Designing a minibinder for ribosomal protein uS8

The site on small ribosomal subunit protein uS8, from the Microgenomates group, posed a problem of mixed chemistry. Its strands and loops placed greasy side chains beside arginines, lysines and exposed backbone. A binder had to cover the nonpolar surface without stranding those polar groups, which pay a price when they lose water and gain no partner.

The target sequence was: MSVNDHLSDLLSRITNATLRRKEEVTAPFTKLTMAVGEVLVREKYIQSVDQKNDGKSRKLVLRLRYVDGNPSITGLGRVSKPGVRIYVRSGRIPLVLGGKGLVIISTSKGVMSGSQARKKRLGGEVICKVW

The starting design, a 66-residue minibinder, was: SPEELLEQYKTVVEHYEMVIESDFGGIPELVKQLYDLMNEAKAQGKTGKELMAEIEKLLDDYEAQQ

Here is the predicted structure of the unmutated complex.
Amino acid sequence: MSVNDHLSDLLSRITNATLRRKEEVTAPFTKLTMAVGEVLVREKYIQSVDQKNDGKSRKLVLRLRYVDGNPSITGLGRVSKPGVRIYVRSGRIPLVLGGKGLVIISTSKGVMSGSQARKKRLGGEVICKVW
Amino acid sequence: SPEELLEQYKTVVEHYEMVIESDFGGIPELVKQLYDLMNEAKAQGKTGKELMAEIEKLLDDYEAQQ
């Protein structure tokens, strides 16, 4: 039940950074936050994601993406929460903004976009949405 | 607590609004039934998980009749 505290932290940090037009964001590293960052890179919402170890703790470093001065990420939101987890079969994976955004899903084959999960006929836990 | 249950309902309902919009064309009848189920869950003190199961049954039944 303590899963996803760092994800919420990451999502909040990204939101605040885009409002301030920052170039990068740091957040605590977890396997999940790294995997979410990798999907965001693949879908061209951010430029890159890396990890950094400063001798004390592992940190996630994301470089934000802007096009014509506007952040590529318009919004982010949690879907599955500790109080109630949202699991879906592949036939119940929703679209965001008619397909202009996406959900990120944790499946047995890894963390991926909802469209990739549908294509692979995988269900899983709907982690967050981005648009 | 009541606040925790309300948060669960919001989480579940927001998700299924997306499902209805993307896979059921946003049909107002289904959206209304979604909120009717949420209000019933609130009145009876159901968990978010119980609400989710009832919504899944609603959607499965709708698809079976199409």

All structures and binding outcomes here were estimated by computation, and none was measured.

At the start, binder helix 1 laid Thr11, Val12, His15, Met18 and Val19 across a target patch that included Val79, Val84, Ile86 and Pro94. Binder helix 3 presented Glu56, Asp60 and Glu63 to the target's arginines at 89 and 92. Each step altered the incumbent, the best design so far, and its replacements were carried forward only if predicted binding improved.

The first step was S22D/D23N/L59M, and predicted affinity was severely compromised. In helix 1, Ser22 had hydrogen-bonded to the backbone of target Leu95 and Asp23 had paired with target Arg118, while Leu59 in helix 3 had rested against target Arg92. The variant could not be placed reliably on the target, and no one replacement could be blamed.

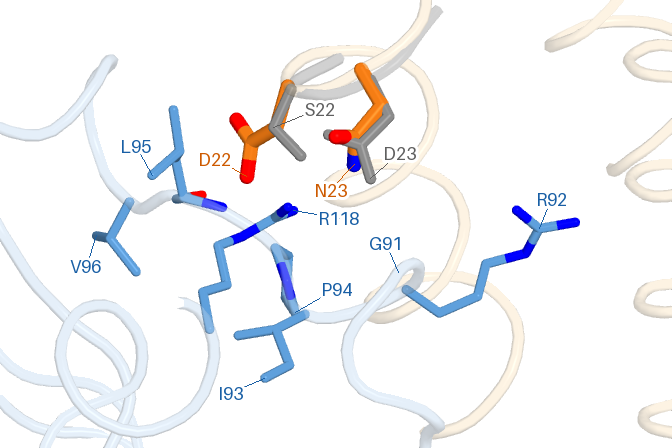
S22D and D23N overlaid on the earlier pose near target Pro94, Leu95 and Arg118, with old side chains gray, new ones orange and target residues blue. Each close-up shows one of several predicted models, with close polar atoms joined by dashes; the description keeps to bonds found in a majority of the models.

The M52W variant was compared with the incumbent, and its predicted binding was judged far worse. Met52, in helix 3, had only grazed target Arg85 and Ile86, yet tryptophan left no trustworthy pose. Perhaps the rigid double ring could not fit where a flexible chain had.

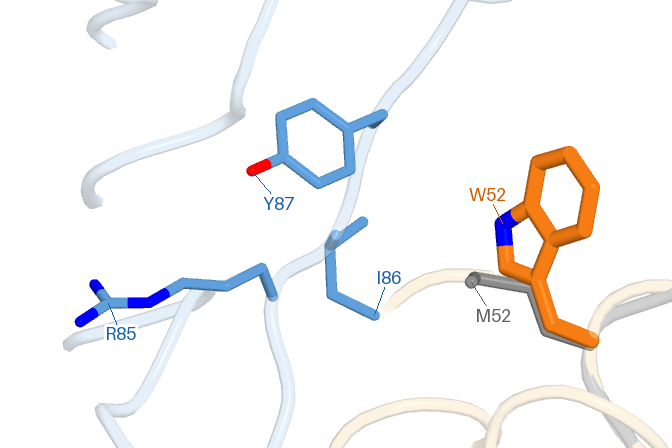
M52W beside target Arg85, Ile86 and Tyr87.

For D23Q, the predicted binding outlook was positive. Binder residue 23 gave up its salt bridge with target Arg118 and hydrogen-bonded to the backbone of target Ile93 instead. Glutamine is longer than aspartate and can donate hydrogen bonds, which may have suited this exposed loop. The variant became the incumbent.

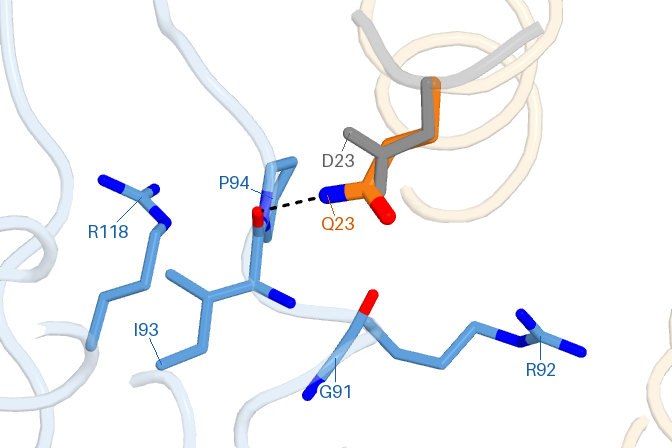
D23Q with the target loop from Gly91 to Pro94 and target Arg118.

K49W was assessed next, and its computed binding was weaker than the incumbent's. Lys49, in helix 3, had brushed target Val84, and tryptophan merely brushed target Arg85 and Tyr87. The added bulk bought no firm packing, though such faint contacts did not explain the decline.

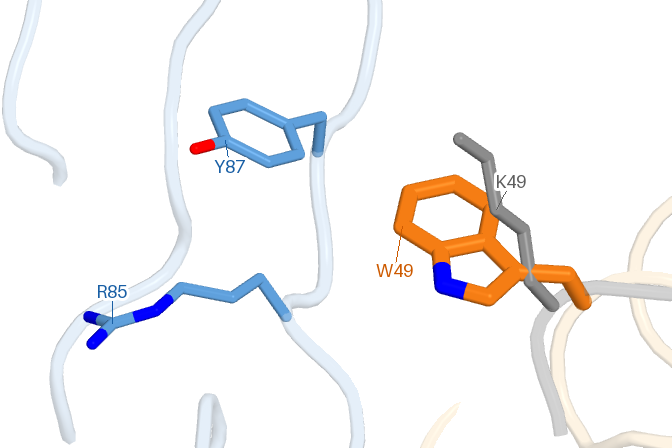
K49W near target Arg85 and Tyr87.

When Q23K was introduced, predicted binding declined sharply. Gln23 had bonded to the backbone of target Ile93, whereas the lysine variant found no dependable placement. A positive charge near target Arg92 and Arg118 was plausibly repelled.

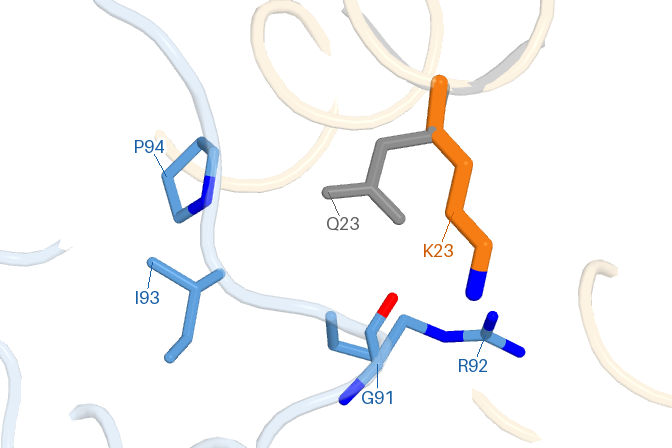
Q23K overlaid on the earlier pose beside target Gly91 through Pro94.

I read Q23L as a large loss for predicted binding. Leucine is close to glutamine in size, but its side chain cannot hydrogen-bond to target Ile93, and the modelled complex became uncertain. The lost bond or the branched tip could have been responsible in this background.

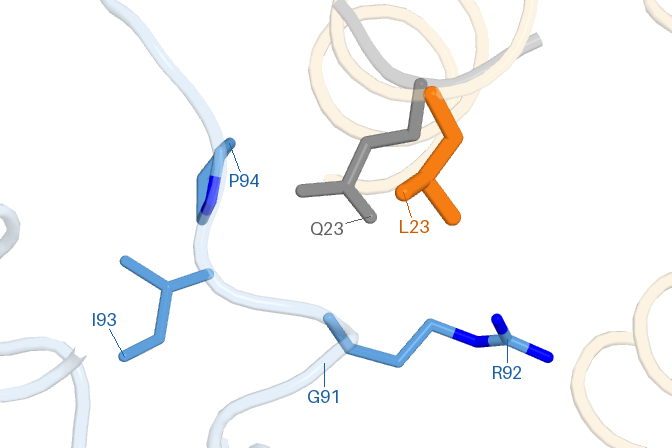
Q23L set onto the earlier pose next to target Arg92, Ile93 and Pro94.

With Q23N/F24L/D60S, expected affinity was badly compromised. The step shortened the amide that reached target Ile93, trimmed a binder loop residue lying lightly against target Arg92, and removed the acid that bridged target Arg89 and Arg92. No credible pose emerged to separate these effects.

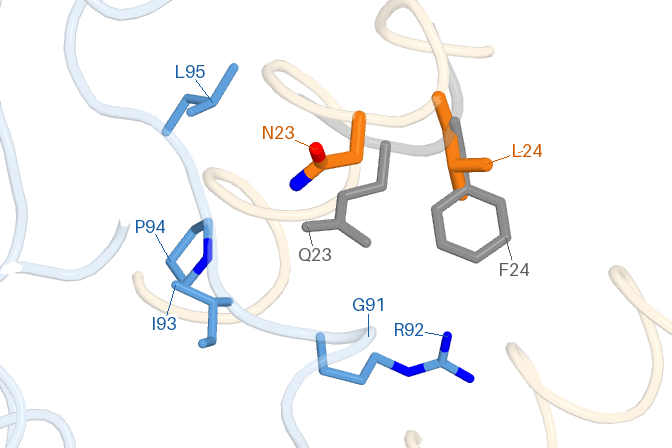
Q23N and F24L overlaid on the earlier pose along target Gly91 through Leu95.

The K49R variant was set against the incumbent, and its predicted binding was judged equivalent. Arginine kept the positive charge and, like lysine, only skimmed target Val84. A conservative exchange at the rim apparently mattered little, and Lys49 stayed.

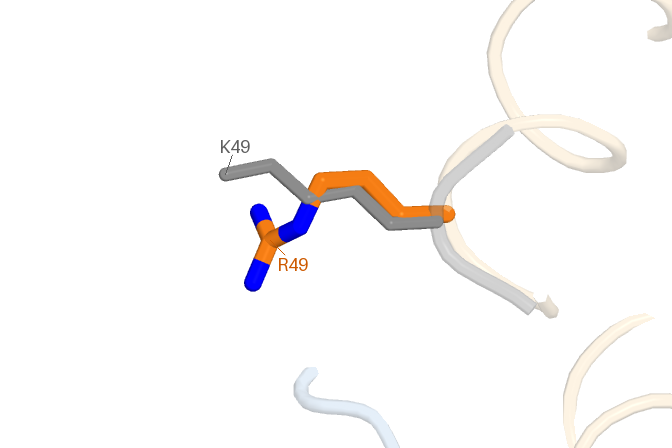
K49R, with no target residue close enough to be drawn.

The modelled outlook for S22E was strongly negative. Glutamate still lay against target Leu95, but traded serine's hydrogen bond to that residue's backbone for one to target Gly98. The bonds were evidently not interchangeable here, perhaps because the small hydroxyl held helix 1 close to the loop without bringing a charge.

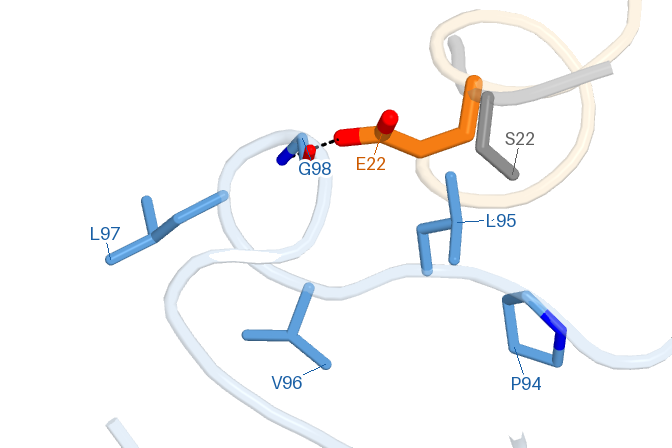
S22E along the target segment from Pro94 to Gly98.

For V12P/K49Y/M52E, computed binding was much weaker than the incumbent's. Binder Val12 and Met52 had both packed against target Val84 in the incumbent, with Lys49 at the fringe, and the variant had no reliable pose. Proline can disrupt a helix and glutamate is a poor partner for valine, but neither was tested alone.

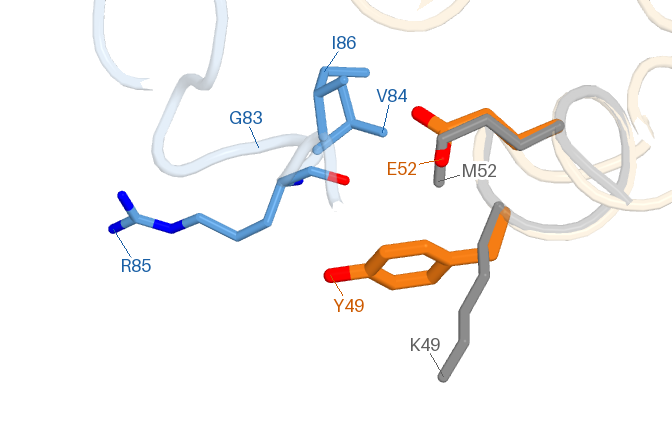
K49Y and M52E placed on the earlier pose near target Gly83 through Ile86.

When H15F was introduced, predicted binding improved greatly. His15, midway along helix 1, had touched target Val79, Ile86 and Pro94. Phenylalanine kept those partners and also reached target Val88 and Val126, while binder Gln23 gained a hydrogen bond to the backbone of target Gly91. A larger, nonpolar ring probably filled this hydrophobic pocket better than the polar imidazole had. The variant became the incumbent, carrying Phe15 and Gln23.

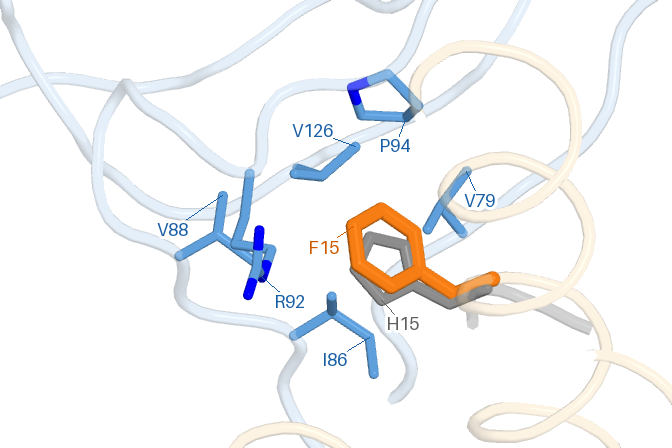
H15F among target Val79, Ile86, Val88, Pro94 and Val126.

F15W/M18S/K49P amounted to a heavy loss for predicted binding. Tryptophan met the same pocket residues as phenylalanine, and Pro49 packed against target Val84, but Ser18 largely lost methionine's hold on target Pro94 and Lys129. Binder Val19 also left target Pro94, and the Gln23 bond to target Gly91 disappeared. An oversized ring, a shortened side chain or a proline in helix 3 could each have contributed.

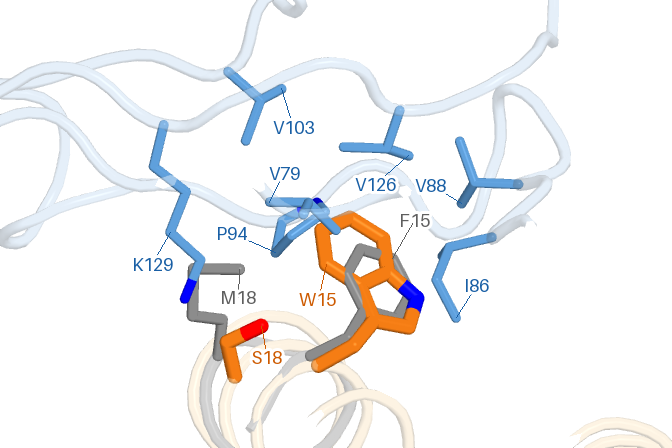
F15W and M18S with target Val79, Ile86, Val88, Pro94, Val126 and Lys129.

For S22E/Q23E/M52Q, predicted affinity was essentially unaltered. Glu22 bonded to the backbone of target Leu97 and Gly98. Glu23 left target Gly91 and Ile93, took over serine's backbone bond to target Leu95 and paired with target Arg118. Gln52 exchanged methionine's packing against target Ile86 for a backbone hydrogen bond to target Tyr87. Since S22E alone had fared badly in an earlier background, its companions may have compensated. The incumbent stayed.

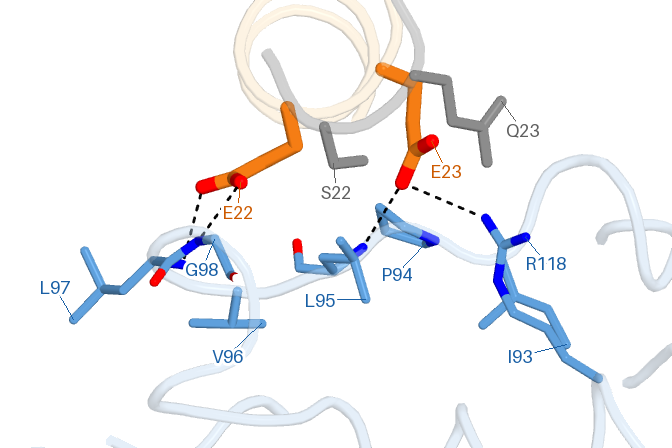
S22E and Q23E near target Pro94 through Gly98 and Arg118.

The V19Q/I20L/Q23D variant was weighed against the incumbent, and its predicted binding was judged worse. Gln19 bonded to the backbone of target Arg92 but gave up valine's packing against target Pro94, and Asp23 lost glutamine's backbone bonds. Binder residue 20 had no lasting target contact in either form. Binder Glu56 also lost its salt bridge to target Arg89, so the new hydrogen bond seemed to have come at too high a price.

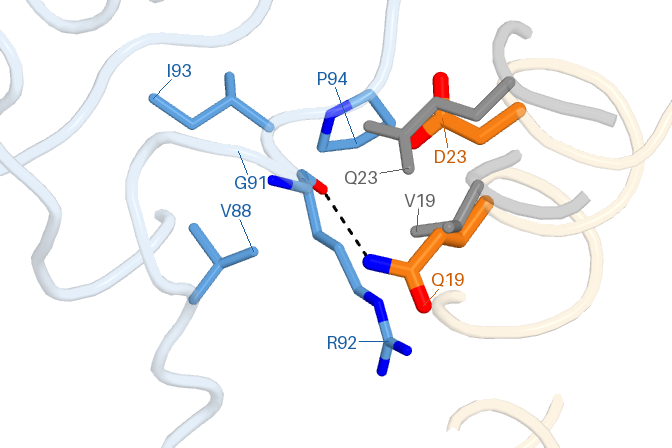
V19Q and Q23D beside target Val88 and Gly91 through Pro94.

For S22Y/M52Y/D60Y, the computed outlook was very poor. Tyr22 retained packing against target Pro94 and Leu95 but lost the backbone bond. Tyr52 kept contact with target Ile86 and bonded to the backbone of target Tyr87. Tyr60 could not replace aspartate's salt bridges to target Arg89 and Arg92, and binder Glu56 let go of Arg89 too. Weakened charge pairing was a plausible cause, though it was not isolated.

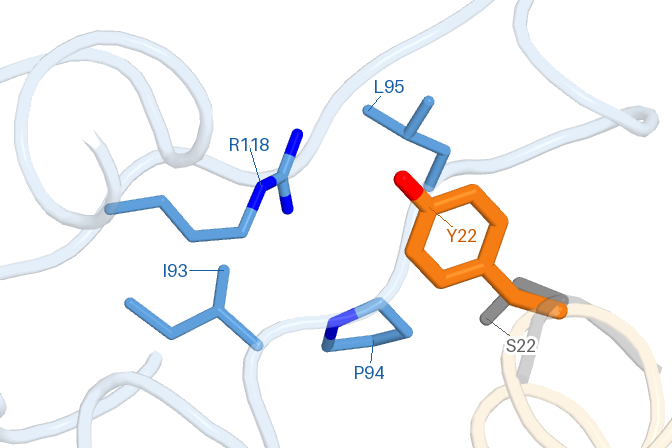
S22Y near target Ile93, Pro94, Leu95 and Arg118.

F15Y/Q23V/M52Q was assessed, and its predicted binding was stronger than the incumbent's. Tyr15 kept phenylalanine's pocket contacts and added a hydrogen bond to the backbone of target Arg92, while Gln52 again bonded to the backbone of target Tyr87. Val23 surrendered glutamine's bonds and scarcely met the loop, so a polar residue there was not essential in this setting. Binder Val19 and Phe24 now packed against Arg92, although Val12 left target Val84. The new polar bonds may have outweighed the losses, but the credit could not be divided. All three replacements entered the incumbent.

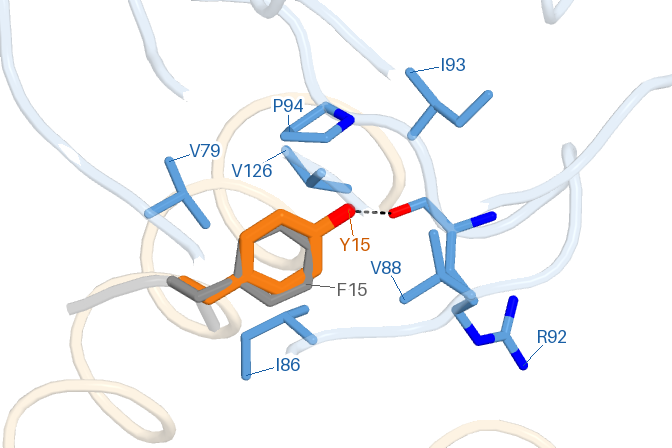
F15Y among target Val79, Ile86, Val88, Arg92, Pro94 and Val126.

When T11W/E56Y/E63Q was introduced, predicted binding fell steeply. Trp11 lay against target Lys81, Gly83 and Val84 but lost threonine's contact with target Ile86. Nearby, binder Glu7 and Gln8 lost their polar links to target Lys81 and Gly83, and Tyr15 slipped off target Val88. Tyr56 and Gln63 made neutral hydrogen bonds, to the target's Tyr87 backbone and Arg92 respectively, in place of salt bridges to the arginines. Displacement of helix 1 and loss of charge were both reasonable suspects.

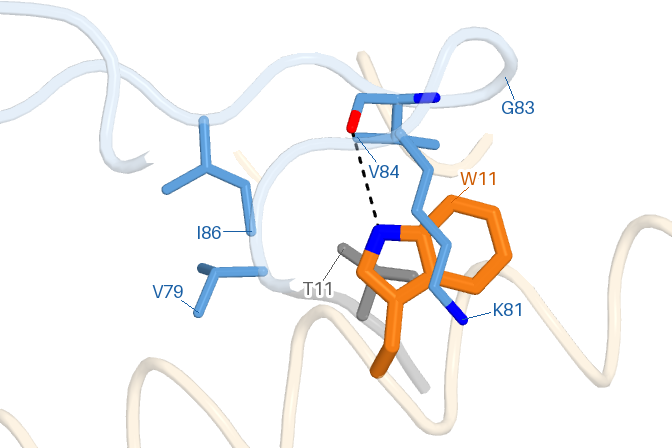
T11W near target Val79, Lys81, Gly83, Val84 and Ile86.

The best design overall therefore differed from the start by H15Y/D23V/M52Q. Its modelled interface was confident, and its predicted binding was far better than the starting design's.

Its sequence was: SPEELLEQYKTVVEYYEMVIESVFGGIPELVKQLYDLMNEAKAQGKTGKELQAEIEKLLDDYEAQQ

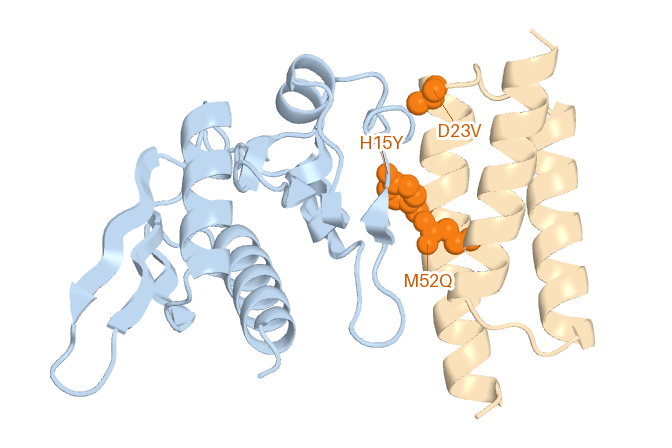
The whole final complex, with the target pale blue, the binder pale orange and the side chains that differ from the start shown as orange spheres.

Above all, the predictions favored an aromatic ring at binder position 15, in the target pocket formed by Val79, Ile86, Val88, Pro94 and Val126. Phenylalanine gave the clearest single gain, and tyrosine offered the same packing with a backbone hydrogen bond. Around it, the best design kept Thr11, Met18 and Val19 on the nonpolar surface, a small Ser22 bonded to target Leu95, and Glu7 and Gln8 anchored to target Lys81 and Gly83.

On helix 3, the predictions favored keeping Glu56, Asp60 and Glu63 acidic opposite the target's Arg89 and Arg92, although these were only ever changed alongside other residues. Binder Leu59 and Phe24 packed against Arg92, and position 52 accommodated methionine or a glutamine that reached the target's Tyr87 backbone. Position 23 depended on context: glutamine beat aspartate, lysine and leucine, while valine served in the company of Tyr15 and Gln52.

The predictions argued against tryptophan at binder positions 49 and 52, lysine or leucine at 23, and glutamate introduced alone at 22. Combinations that put proline into a helix or stripped acids from helix 3 also fared badly. The favored binder filled the hydrophobic pocket, met the arginines with negative charge and added no bulk at the rim.